# Fitting a minibinder to Immunity protein 26

One loop isoleucine stands out on Immunity protein 26 from Capnocytophaga: it offers a partner both a hydrophobic side chain to rest against and a backbone to hydrogen-bond with. This protein is our target, and the binder is a 74-residue miniprotein.

Target sequence: MKKHLLEGKVIGIPLGEQLFLTGLITRQNKDILLGYFFKQTYRNLPTITEWKPSEVCLICLFSALGIKNKEWEIIGDFPMWNRQEWEVPTFKLRDPINESVYYAIAYDDNIISSKRYRITEEEAEKYYRDGIYGYKAVEAVLSNKI

Starting binder sequence: GVRIFEKDGYIFAVAEKEGYFVILQKEALGSFPSFFMYDKDKNLLERKLSEYDPREEDIDDVFDEEIEKYRESQ

Folding the sequences together gives this model.
């Protein structure tokens, strides 16, 4: 079976009545995707030739389910896609038992495996939260950022 | 047994089993759960992503399976 290659695809995220954000899929491991999500809102999704990345408002791992079930639309392939320009960032994780303890979670370039190491709360503030978001959770998080 | 509760926007399933503390933690907004396993002194031994929702009926079996996997990997 050929791998589905979603890397470099621009997607539209519906946030309500005639309100969309867009994202760029930068990595894929099966149904787990890494997405950069942008602040620019749209009443109607742009064409791929009109689209440019805007200010990033969220980077997270997320489920491909919203794309597979057609609730999130693929706009097209980003013409200037260059994998090296879109790093896999370090994420943060708060220990649920030792609540003063934070970890950095560093994934490999294909988001297959990760390493973790302790960081301070102050260091954690610069990282996005680790975890694989369901697509509805992504919608909720993005709604709170606009 | 397995205790299930919500706290600070998370849903947890927690248990003490076979000398380990084991936790499934899920954001209430629908992220995929994380599995955590600790030794008896609450030092973190293992963290990984999980497909299991903390509110699923088979969480006790999930914990048994995860402990077994950890032991086999050591």
């Amino acid at each position: 079976m050929k791998k589905h290659l979603l890397e470099g695809k621009v997607i539209g995220i519906p946030l309500g009545e005639q309100l969309f954000l867009t994202g760029l899929i930068t990595r894929q491991n099966k149904d787990i995707l890494l997405g950069y999500f942008f602040k620019q809102t749209y009443r109607n999704l742009p064409t791929i030739t009109e689209w440019k990345p805007s200010e990033v408002c969220l980077i997270c791992l997320f489920s491909a389910l919203g794309i597979k079930n057609k609730e999130w639309e693929i706009i097209g392939d980003f013409p200037m896609w260059n994998r090296q320009e879109w790093e896999v960032p370090t994420f943060k994780l708060r220990d649920p038992i030792n609540e003063s303890v934070y970890y950095a979670i560093a994934y490999d370039d294909n988001i297959i495996s990760s390493k973790r190491y302790r960081i301070t709360e102050e260091e954690a503030e610069k990282y996005y939260r680790d975890g694989i978001y369901g697509y509805k959770a992504v919608e909720a998080v993005l709604s709170n950022k606009i | 047994g397995v205790r299930i509760f919500e706290k600070d926007g998370y849903i947890f399933a927690v248990a003490e089993k076979e000398g380990y503390f084991v936790i499934l933690q899920k954001e209430a907004l629908g992220s995929f759960p994380s599995f955590f396993m600790y030794d008896k002194d609450k030092n973190l031994l293992e963290r990984k992503l999980s497909e299991y929702d903390p509110r699923e009926e088979d969480i006790d079996d999930v914990f048994d399976e995860e402990i077994e996997k950890y032991r086999e990997s050591q």

That isoleucine is the target's Ile132, in a loop that also carries Arg129 and Asp130. Another stretch of the target presents Leu93, Asp95, Pro96 and Ile97. All structures and binding effects here are computed predictions, not measurements.

Each step makes one or two replacements in the binder and compares the result with the reference, the best design up to that point.

## Step 1: Ser31 to Gly

Problem: What does Ser31 to Gly do in a binder loop?

Solution: Predicted affinity is much higher, and the variant becomes the reference. Both residues only graze target Ile132, Tyr133 and Gly134. Elsewhere, binder Glu27 shifts its packing from target Arg129 to Tyr133, while binder Phe32 and Leu49 reach target Ile32 and Tyr107, respectively. Glycine's backbone freedom may let its neighbors settle better.

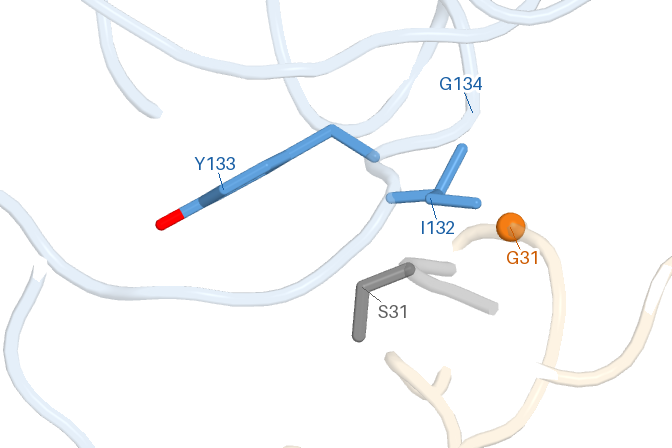
Ser31 to Gly, with the old side chain in gray, the new residue in orange, and target Ile132, Tyr133 and Gly134 in blue. In every panel, a dashed line is a polar contact in that particular model; the text goes by what most predictions agree on, which may be fewer bonds.

## Step 2: Phe12 to Asp and Tyr38 to Asn

Problem: How do two smaller, polar residues fare, with Phe12 to Asp and Tyr38 to Asn?

Solution: The variant is far less likely to bind, by the model. In the reference, Phe12 rests on target Pro96, and Tyr38 lies against target Asp95 and Ile97, hydrogen-bonding to the aspartate. The variant cannot be placed reliably. Lost aromatic packing is a plausible cause, though neither replacement is tested alone.

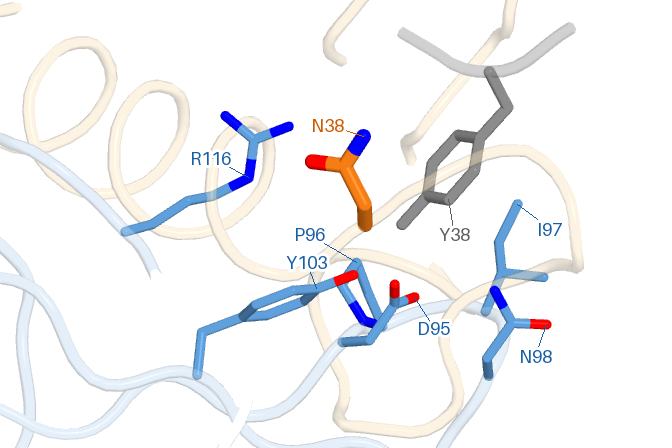
Tyr38 to Asn, laid onto the reference pose, with target Asp95, Pro96 and Ile97.

## Step 3: Ile23 to Tyr and Leu45 to Glu

Problem: What follows from Ile23 to Tyr and Leu45 to Glu, in strands 3 and 5?

Solution: The modelled interface deteriorates sharply. Ile23 originally sits against target Ile97, while Leu45 just brushes target Arg116. No dependable arrangement emerges for the variant, so crowding by tyrosine and a poorly accommodated glutamate both remain guesses.

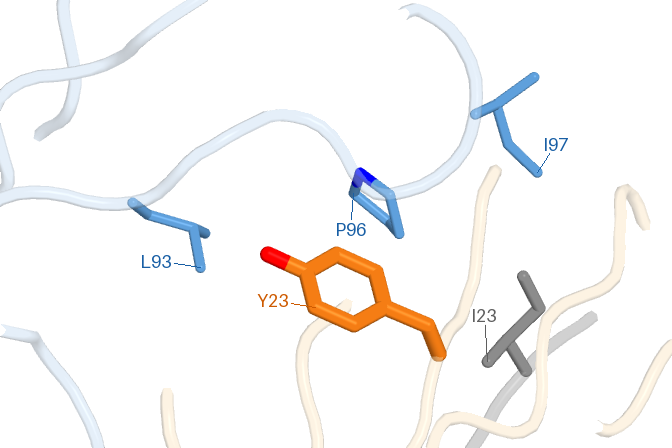
Ile23 to Tyr beside target Leu93, Pro96 and Ile97.

## Step 4: Phe36 to Val

Problem: Phe36 to Val keeps this strand 4 position hydrophobic, but does size matter?

Solution: Predicted affinity is much lower. The phenylalanine ring covers target Leu93 and Pro96, and with valine the model finds no convincing complex. Valine is probably too short to span this nonpolar patch.

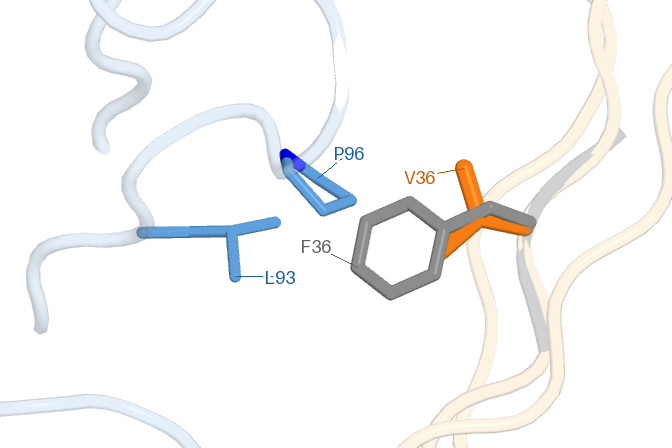
Phe36 to Val, laid onto the reference pose, with target Leu93 and Pro96.

## Step 5: Leu44 to Lys

Problem: What happens when Leu44 to Lys puts a charge in a binder loop?

Solution: The replacement is predicted to destabilize the complex greatly. Leucine nestles against target Tyr103 and Arg116. Lysine gains a salt bridge to target Asp95, but leaves Tyr103 and brings its positive charge close to Arg116. Binder Lys42 also loses its backbone hydrogen bond to target Asn98. Repulsion and lost contacts apparently outweigh the bridge and new hydrogen bonds elsewhere.

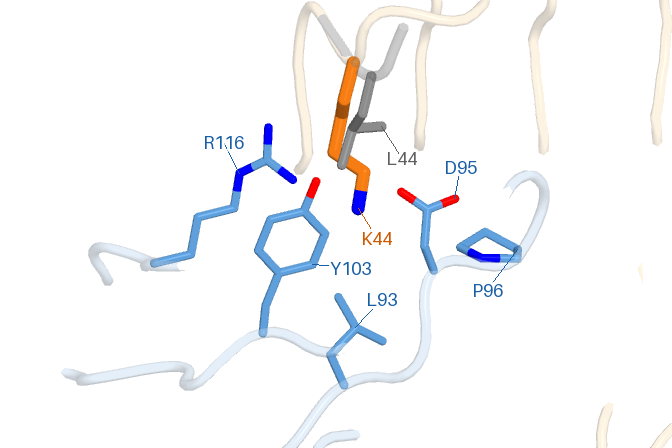
Leu44 to Lys among target Asp95, Tyr103 and Arg116.

## Step 6: Glu27 to Lys

Problem: How does a charge reversal in strand 3, Glu27 to Lys, play out?

Solution: It is computed to be highly unfavorable. Both side chains lie against target Tyr133, but only glutamate forms a salt bridge with target Arg129. Binder Tyr10 also loses its packing against that arginine. Exchanging an attraction for a like charge in this neighborhood probably contributes to the cost.

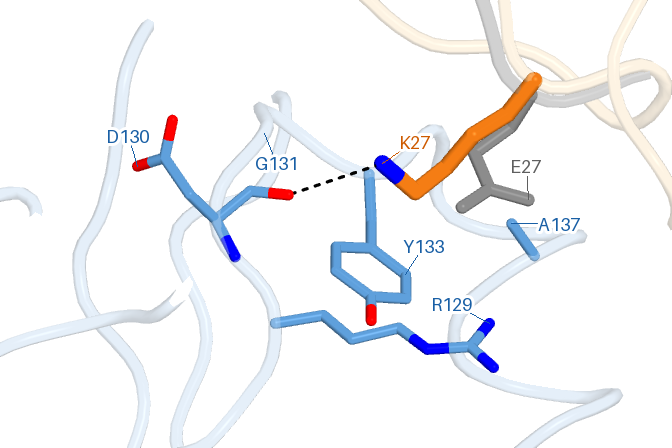
Glu27 to Lys near target Arg129 and Tyr133.

## Step 7: Glu27 to His and Arg47 to Tyr

Problem: What if rings replace two charged side chains, through Glu27 to His and Arg47 to Tyr?

Solution: The modelled interface improves, and both replacements enter the reference. His27 gives up the salt bridge to target Arg129, keeps Tyr133 and adds Ala137. In strand 5, Tyr47 trades a salt bridge with target Asp130 for a hydrogen bond, and extends its packing from Leu93 to Ile105 and Asp130. Broader packing may repay the lost charge pairs, but this step alone cannot divide the credit.

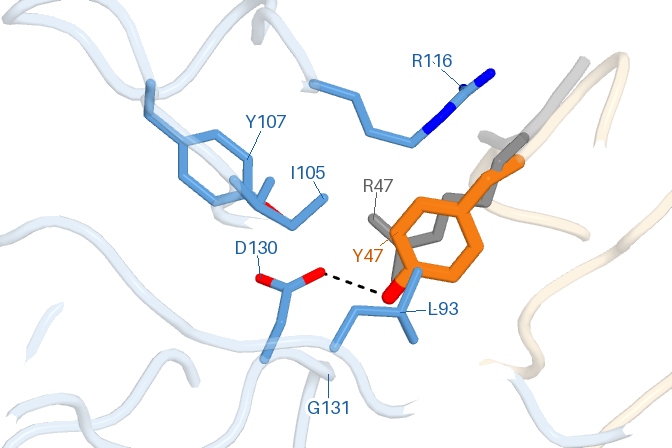
Arg47 to Tyr with target Leu93, Ile105 and Asp130.

## Step 8: Leu29 to Asn and Tyr38 to Arg

Problem: What is the effect of pairing Leu29 to Asn with Tyr38 to Arg?

Solution: By the model, binding becomes far less likely. The reference sets Leu29 against the target helix at Lys136 and Ala137, and Tyr38 against target Asp95 and Ile97. Arginine could in principle pair with Asp95, but the variant has no trustworthy pose. Lost packing at either position could be responsible.

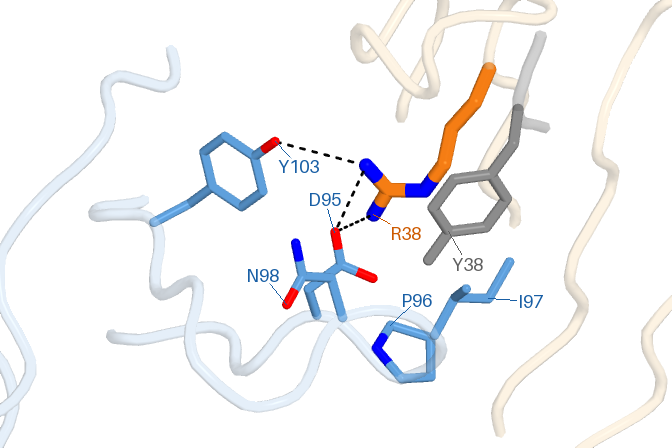
Tyr38 to Arg near target Asp95, Pro96 and Ile97.

## Step 9: Gly30 to Ile and Leu45 to Asp

Problem: Where do Gly30 to Ile and Leu45 to Asp take the design?

Solution: Predicted affinity falls steeply. Gly30 normally makes a backbone-to-backbone hydrogen bond with target Gly134, a close approach that may leave no room for a branched side chain. Leu45 only skims target Arg116, though aspartate generally suits strands poorly. The variant's placement is too uncertain to separate these explanations.

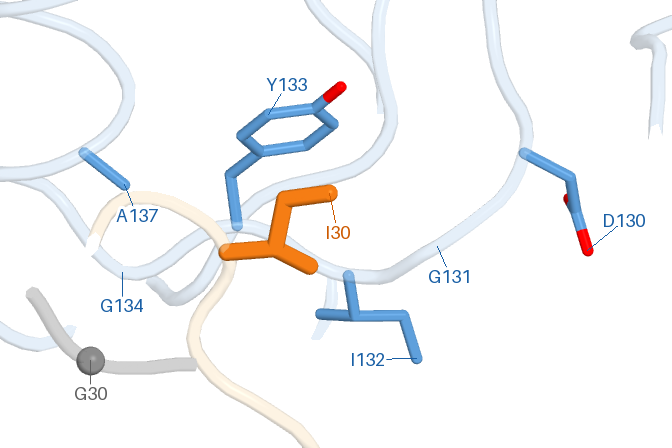
Gly30 to Ile, laid onto the reference pose, with target Tyr133, Gly134 and Ala137.

## Step 10: Tyr47 to Arg

Problem: With His27 in place, what does reverting Tyr47 to Arg do?

Solution: The reversion is computed to be strongly unfavorable. Arginine restores the salt bridge with target Asp130 and still touches Leu93, but loses the ring's packing against Ile105 and Asp130. This isolates position 47 and suggests that tyrosine drives the gain in step 7.

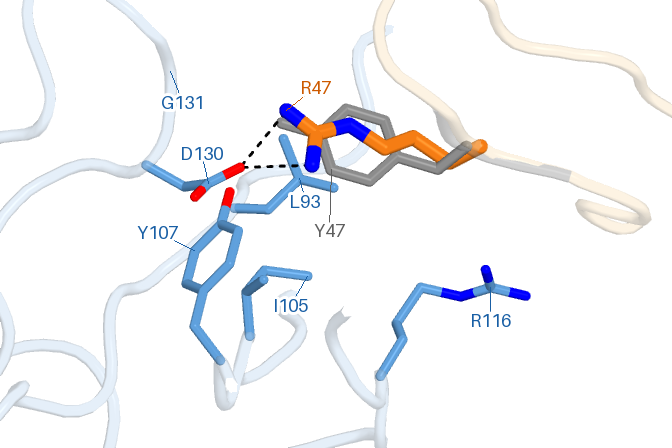
Tyr47 to Arg beside target Leu93, Ile105 and Asp130.

## Step 11: Leu29 to Arg and Phe36 to Ile

Problem: How does the binder respond to Leu29 to Arg plus Phe36 to Ile?

Solution: The pair is predicted to destabilize the complex severely, and no reliable binding geometry remains. Arginine brings positive charge to a position that rests on target Lys136 and Ala137. Isoleucine removes the ring covering target Leu93 and Pro96. The latter echoes step 4, but either replacement could do harm.

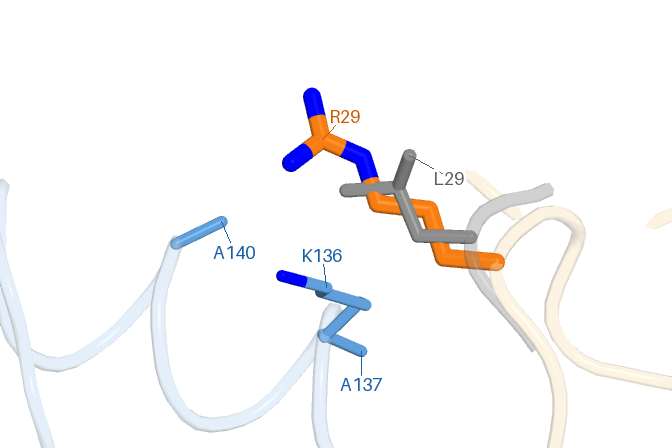
Leu29 to Arg with target Lys136, Ala137 and Ala140.

## Step 12: Tyr47 to Phe

Problem: What changes when Tyr47 to Phe removes just a hydroxyl group?

Solution: Predicted affinity is far lower. The ring still meets target Leu93 and Ile105 and now touches Arg116, but its hydrogen bond and packing with Asp130 disappear. Binder Phe32 also loses target Ser63. The hydroxyl's bond to the aspartate appears to be an important part of tyrosine's fit.

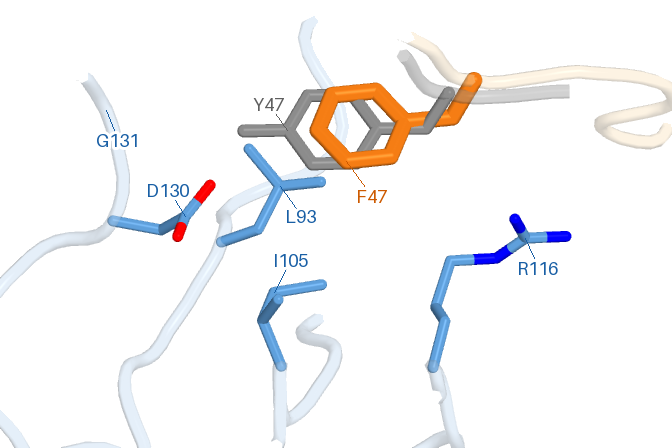
Tyr47 to Phe among target Leu93, Ile105, Arg116 and Asp130.

## Step 13: Ser50 to Leu

Problem: Does Ser50 to Leu, in the loop after strand 5, make a difference?

Solution: The modelled interface improves greatly, making this the new reference. Serine has no consistent target contact, and leucine merely grazes target Ile132. Elsewhere, binder Tyr10 gains a hydrogen bond to target Tyr133, and binder Leu49 regains target Tyr107. Binder Tyr47 shifts some packing from target Asp130 to Arg116 while keeping its hydrogen bond. Leucine's own contact explains little, so the benefit may be indirect.

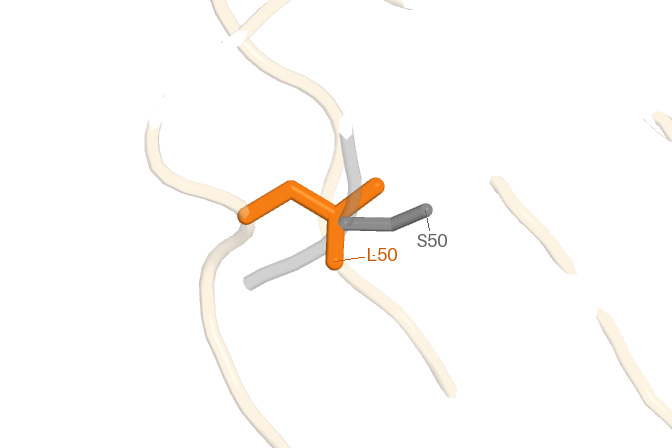
Ser50 to Leu, with no target residue close enough to be drawn.

## Step 14: Phe12 to Tyr

Problem: What does an added hydroxyl in strand 2, Phe12 to Tyr, bring?

Solution: Predicted affinity is essentially unchanged, so Phe12 stays. Either ring makes only glancing contact with target Pro96, and the hydroxyl finds no target partner. Binder Tyr10 loses its hydrogen bond to target Tyr133 without evident cost, suggesting that this bond alone does not explain step 13.

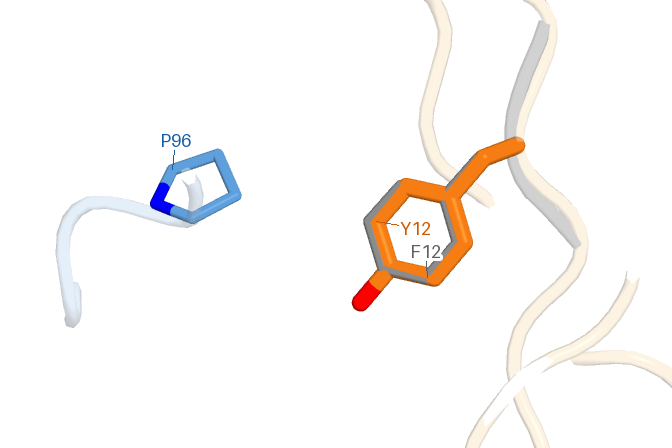
Phe12 to Tyr next to target Pro96.

## Step 15: Phe32 to Lys and Lys42 to Arg

Problem: How do the loop replacements Phe32 to Lys and Lys42 to Arg fare together?

Solution: The variant is about as likely to bind, by the model, and is not carried forward. Phe32 contacts target Asp31, Ile32, Ser63 and Ile132. Lysine keeps the packing and backbone hydrogen bond with Ile132, and its salt bridge to target Asp31 may offset the other losses. Arg42 preserves the contacts of Lys42 with target Ile97 and Asn98.

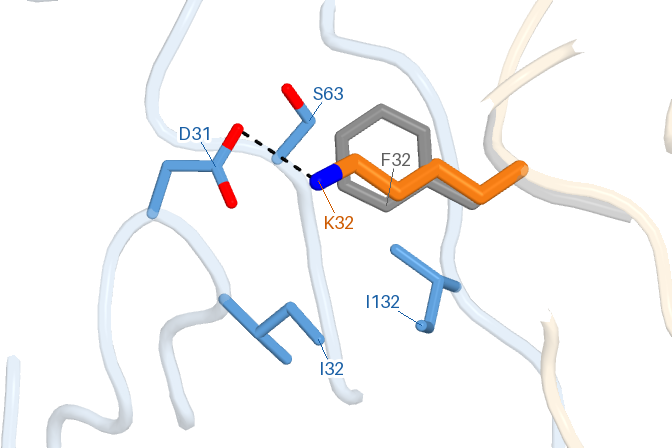
Phe32 to Lys with target Asp31, Ile32, Ser63 and Ile132.

## Step 16: Leu50 to Pro

Problem: What comes of restricting the backbone with Leu50 to Pro?

Solution: The replacement is computed to be unfavorable. Proline, like leucine, hardly reaches target Ile132. The hydrogen bond from binder Tyr10 to target Tyr133 disappears, but that loss is harmless in step 14. The contacts leave this result unexplained, although proline may constrain the loop awkwardly.

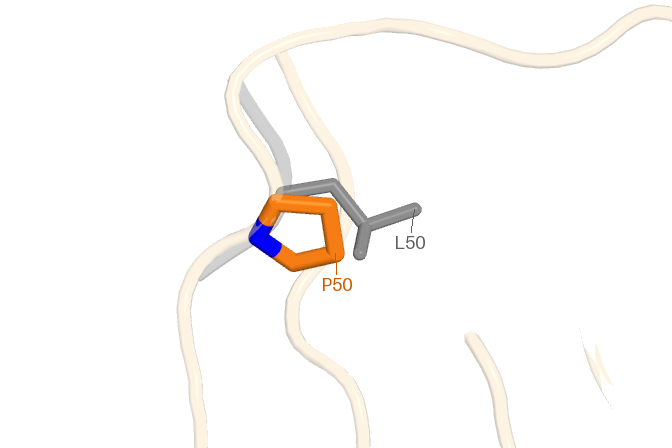
Leu50 to Pro, with no target residue near enough to appear.

## Step 17: Tyr47 to Ile

Problem: How does a branched aliphatic side chain compare, with Tyr47 to Ile?

Solution: The modelled interface deteriorates badly. Isoleucine retains target Leu93 and Arg116 but loses Ile105 and the hydrogen bond to Asp130. Binder Phe12 and Ile23 gain packing against target Pro96, while binder Leu29 loses target Lys136. As with arginine and phenylalanine, the likely shortfall is that isoleucine cannot supply both ring packing and a polar tip.

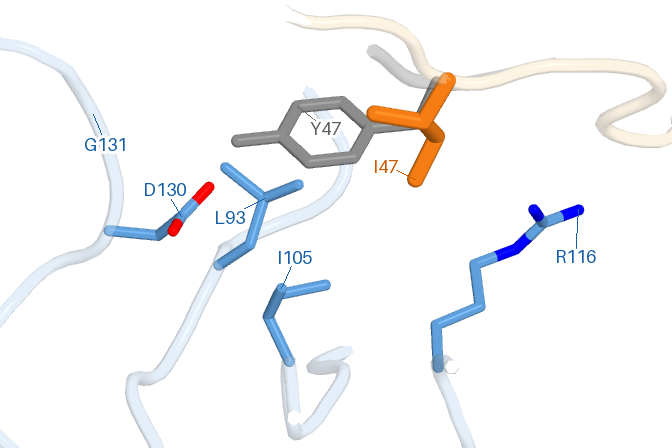
Tyr47 to Ile near target Leu93, Ile105, Arg116 and Asp130.

## Step 18: Ala28 to Ile

Problem: What does extra loop bulk from Ala28 to Ile do?

Solution: The replacement is computed to be roughly neutral, and the reference keeps alanine. Neither residue makes lasting contact with the target, so the added hydrophobic surface probably has nothing to cover.

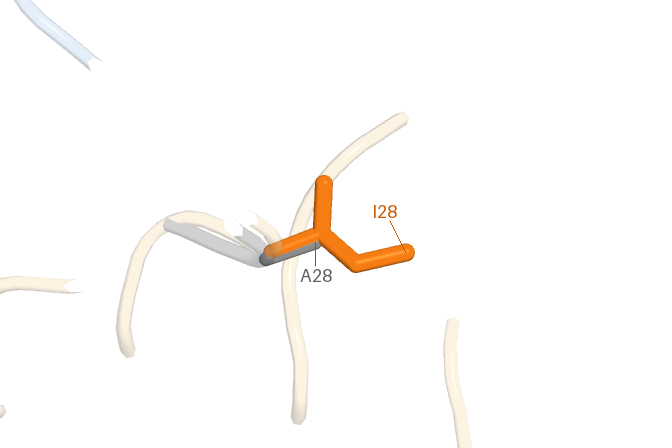
Ala28 to Ile, with no target residue within drawing distance.

## Step 19: His27 to Phe and Leu45 to Asp

Problem: What results from combining His27 to Phe with Leu45 to Asp?

Solution: Predicted affinity is much lower. Histidine touches target Tyr133 and Ala137, whereas phenylalanine spreads along target Arg129 through Tyr133. Asp45 skims target Arg116, as leucine does, plus Ser114 and Lys115. The whole binder shifts: its Lys7 and Asp8 gain contacts, but its Tyr10 loses hydrogen bonds to target Arg129 and Tyr133, and its Ile23 leaves target Ile97. That displacement may explain the cost, and either replacement could cause it.

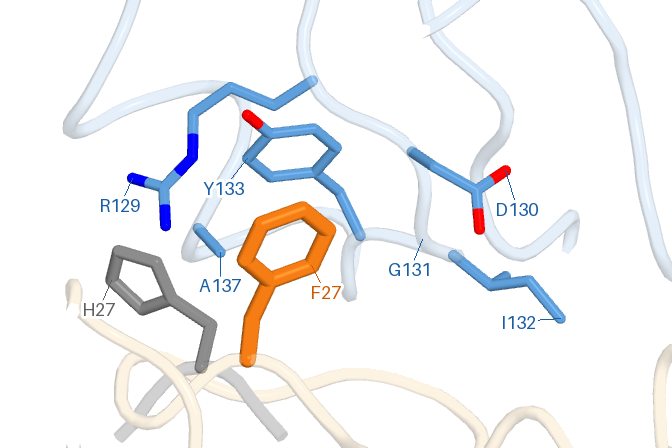
His27 to Phe alongside target Arg129 through Tyr133 and Ala137.

## The resulting design

The best design is the reference from step 13, with far higher predicted affinity than the start and a confidently modelled interface. It carries Glu27 to His, Ser31 to Gly, Arg47 to Tyr and Ser50 to Leu.

Final binder sequence: GVRIFEKDGYIFAVAEKEGYFVILQKHALGGFPSFFMYDKDKNLLEYKLLEYDPREEDIDDVFDEEIEKYRESQ

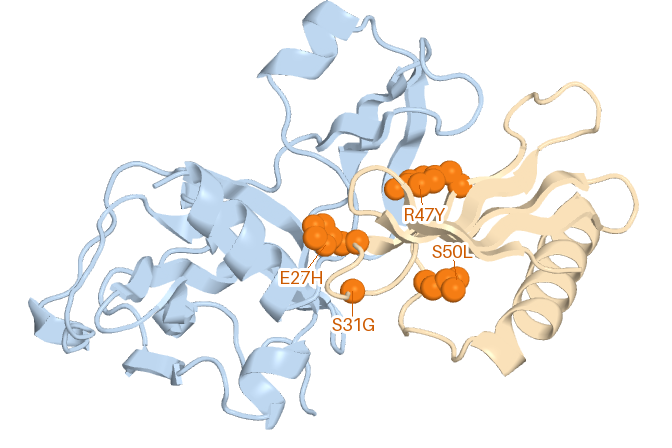
The whole final complex, with the target in pale blue, the binder in pale orange and the side chains that differ from the start as orange spheres.

## What this target wants from a binder

The predictions favor aromatic and hydrophobic cover for the target surface around Leu93. Binder position 47 does best with tyrosine, which lies on target Leu93 and Ile105 while hydrogen-bonding to Asp130. Position 36 favors phenylalanine over target Leu93 and Pro96, and position 44 favors leucine against target Tyr103 and Arg116. Binder Ile23, Leu29 and Tyr38 also look worth keeping, though the evidence comes only from paired replacements.

Along the target's Ile132 loop, the favored designs make backbone hydrogen bonds from binder positions 30 and 32, with glycines at 30 and 31. Position 32 accepts lysine as well as phenylalanine, at least alongside Arg42. Leucine is preferred at position 50 despite little direct contact.

The predictions disfavor lysine at binder positions 27 and 44, near the target's arginines, along with a small side chain at 36, proline at 50, and loss of either the ring or the hydroxyl at 47. Every variant with an acidic residue at 45 also fares poorly, though always alongside another replacement. On this modelled surface, a new salt bridge is no reason by itself to give up good packing.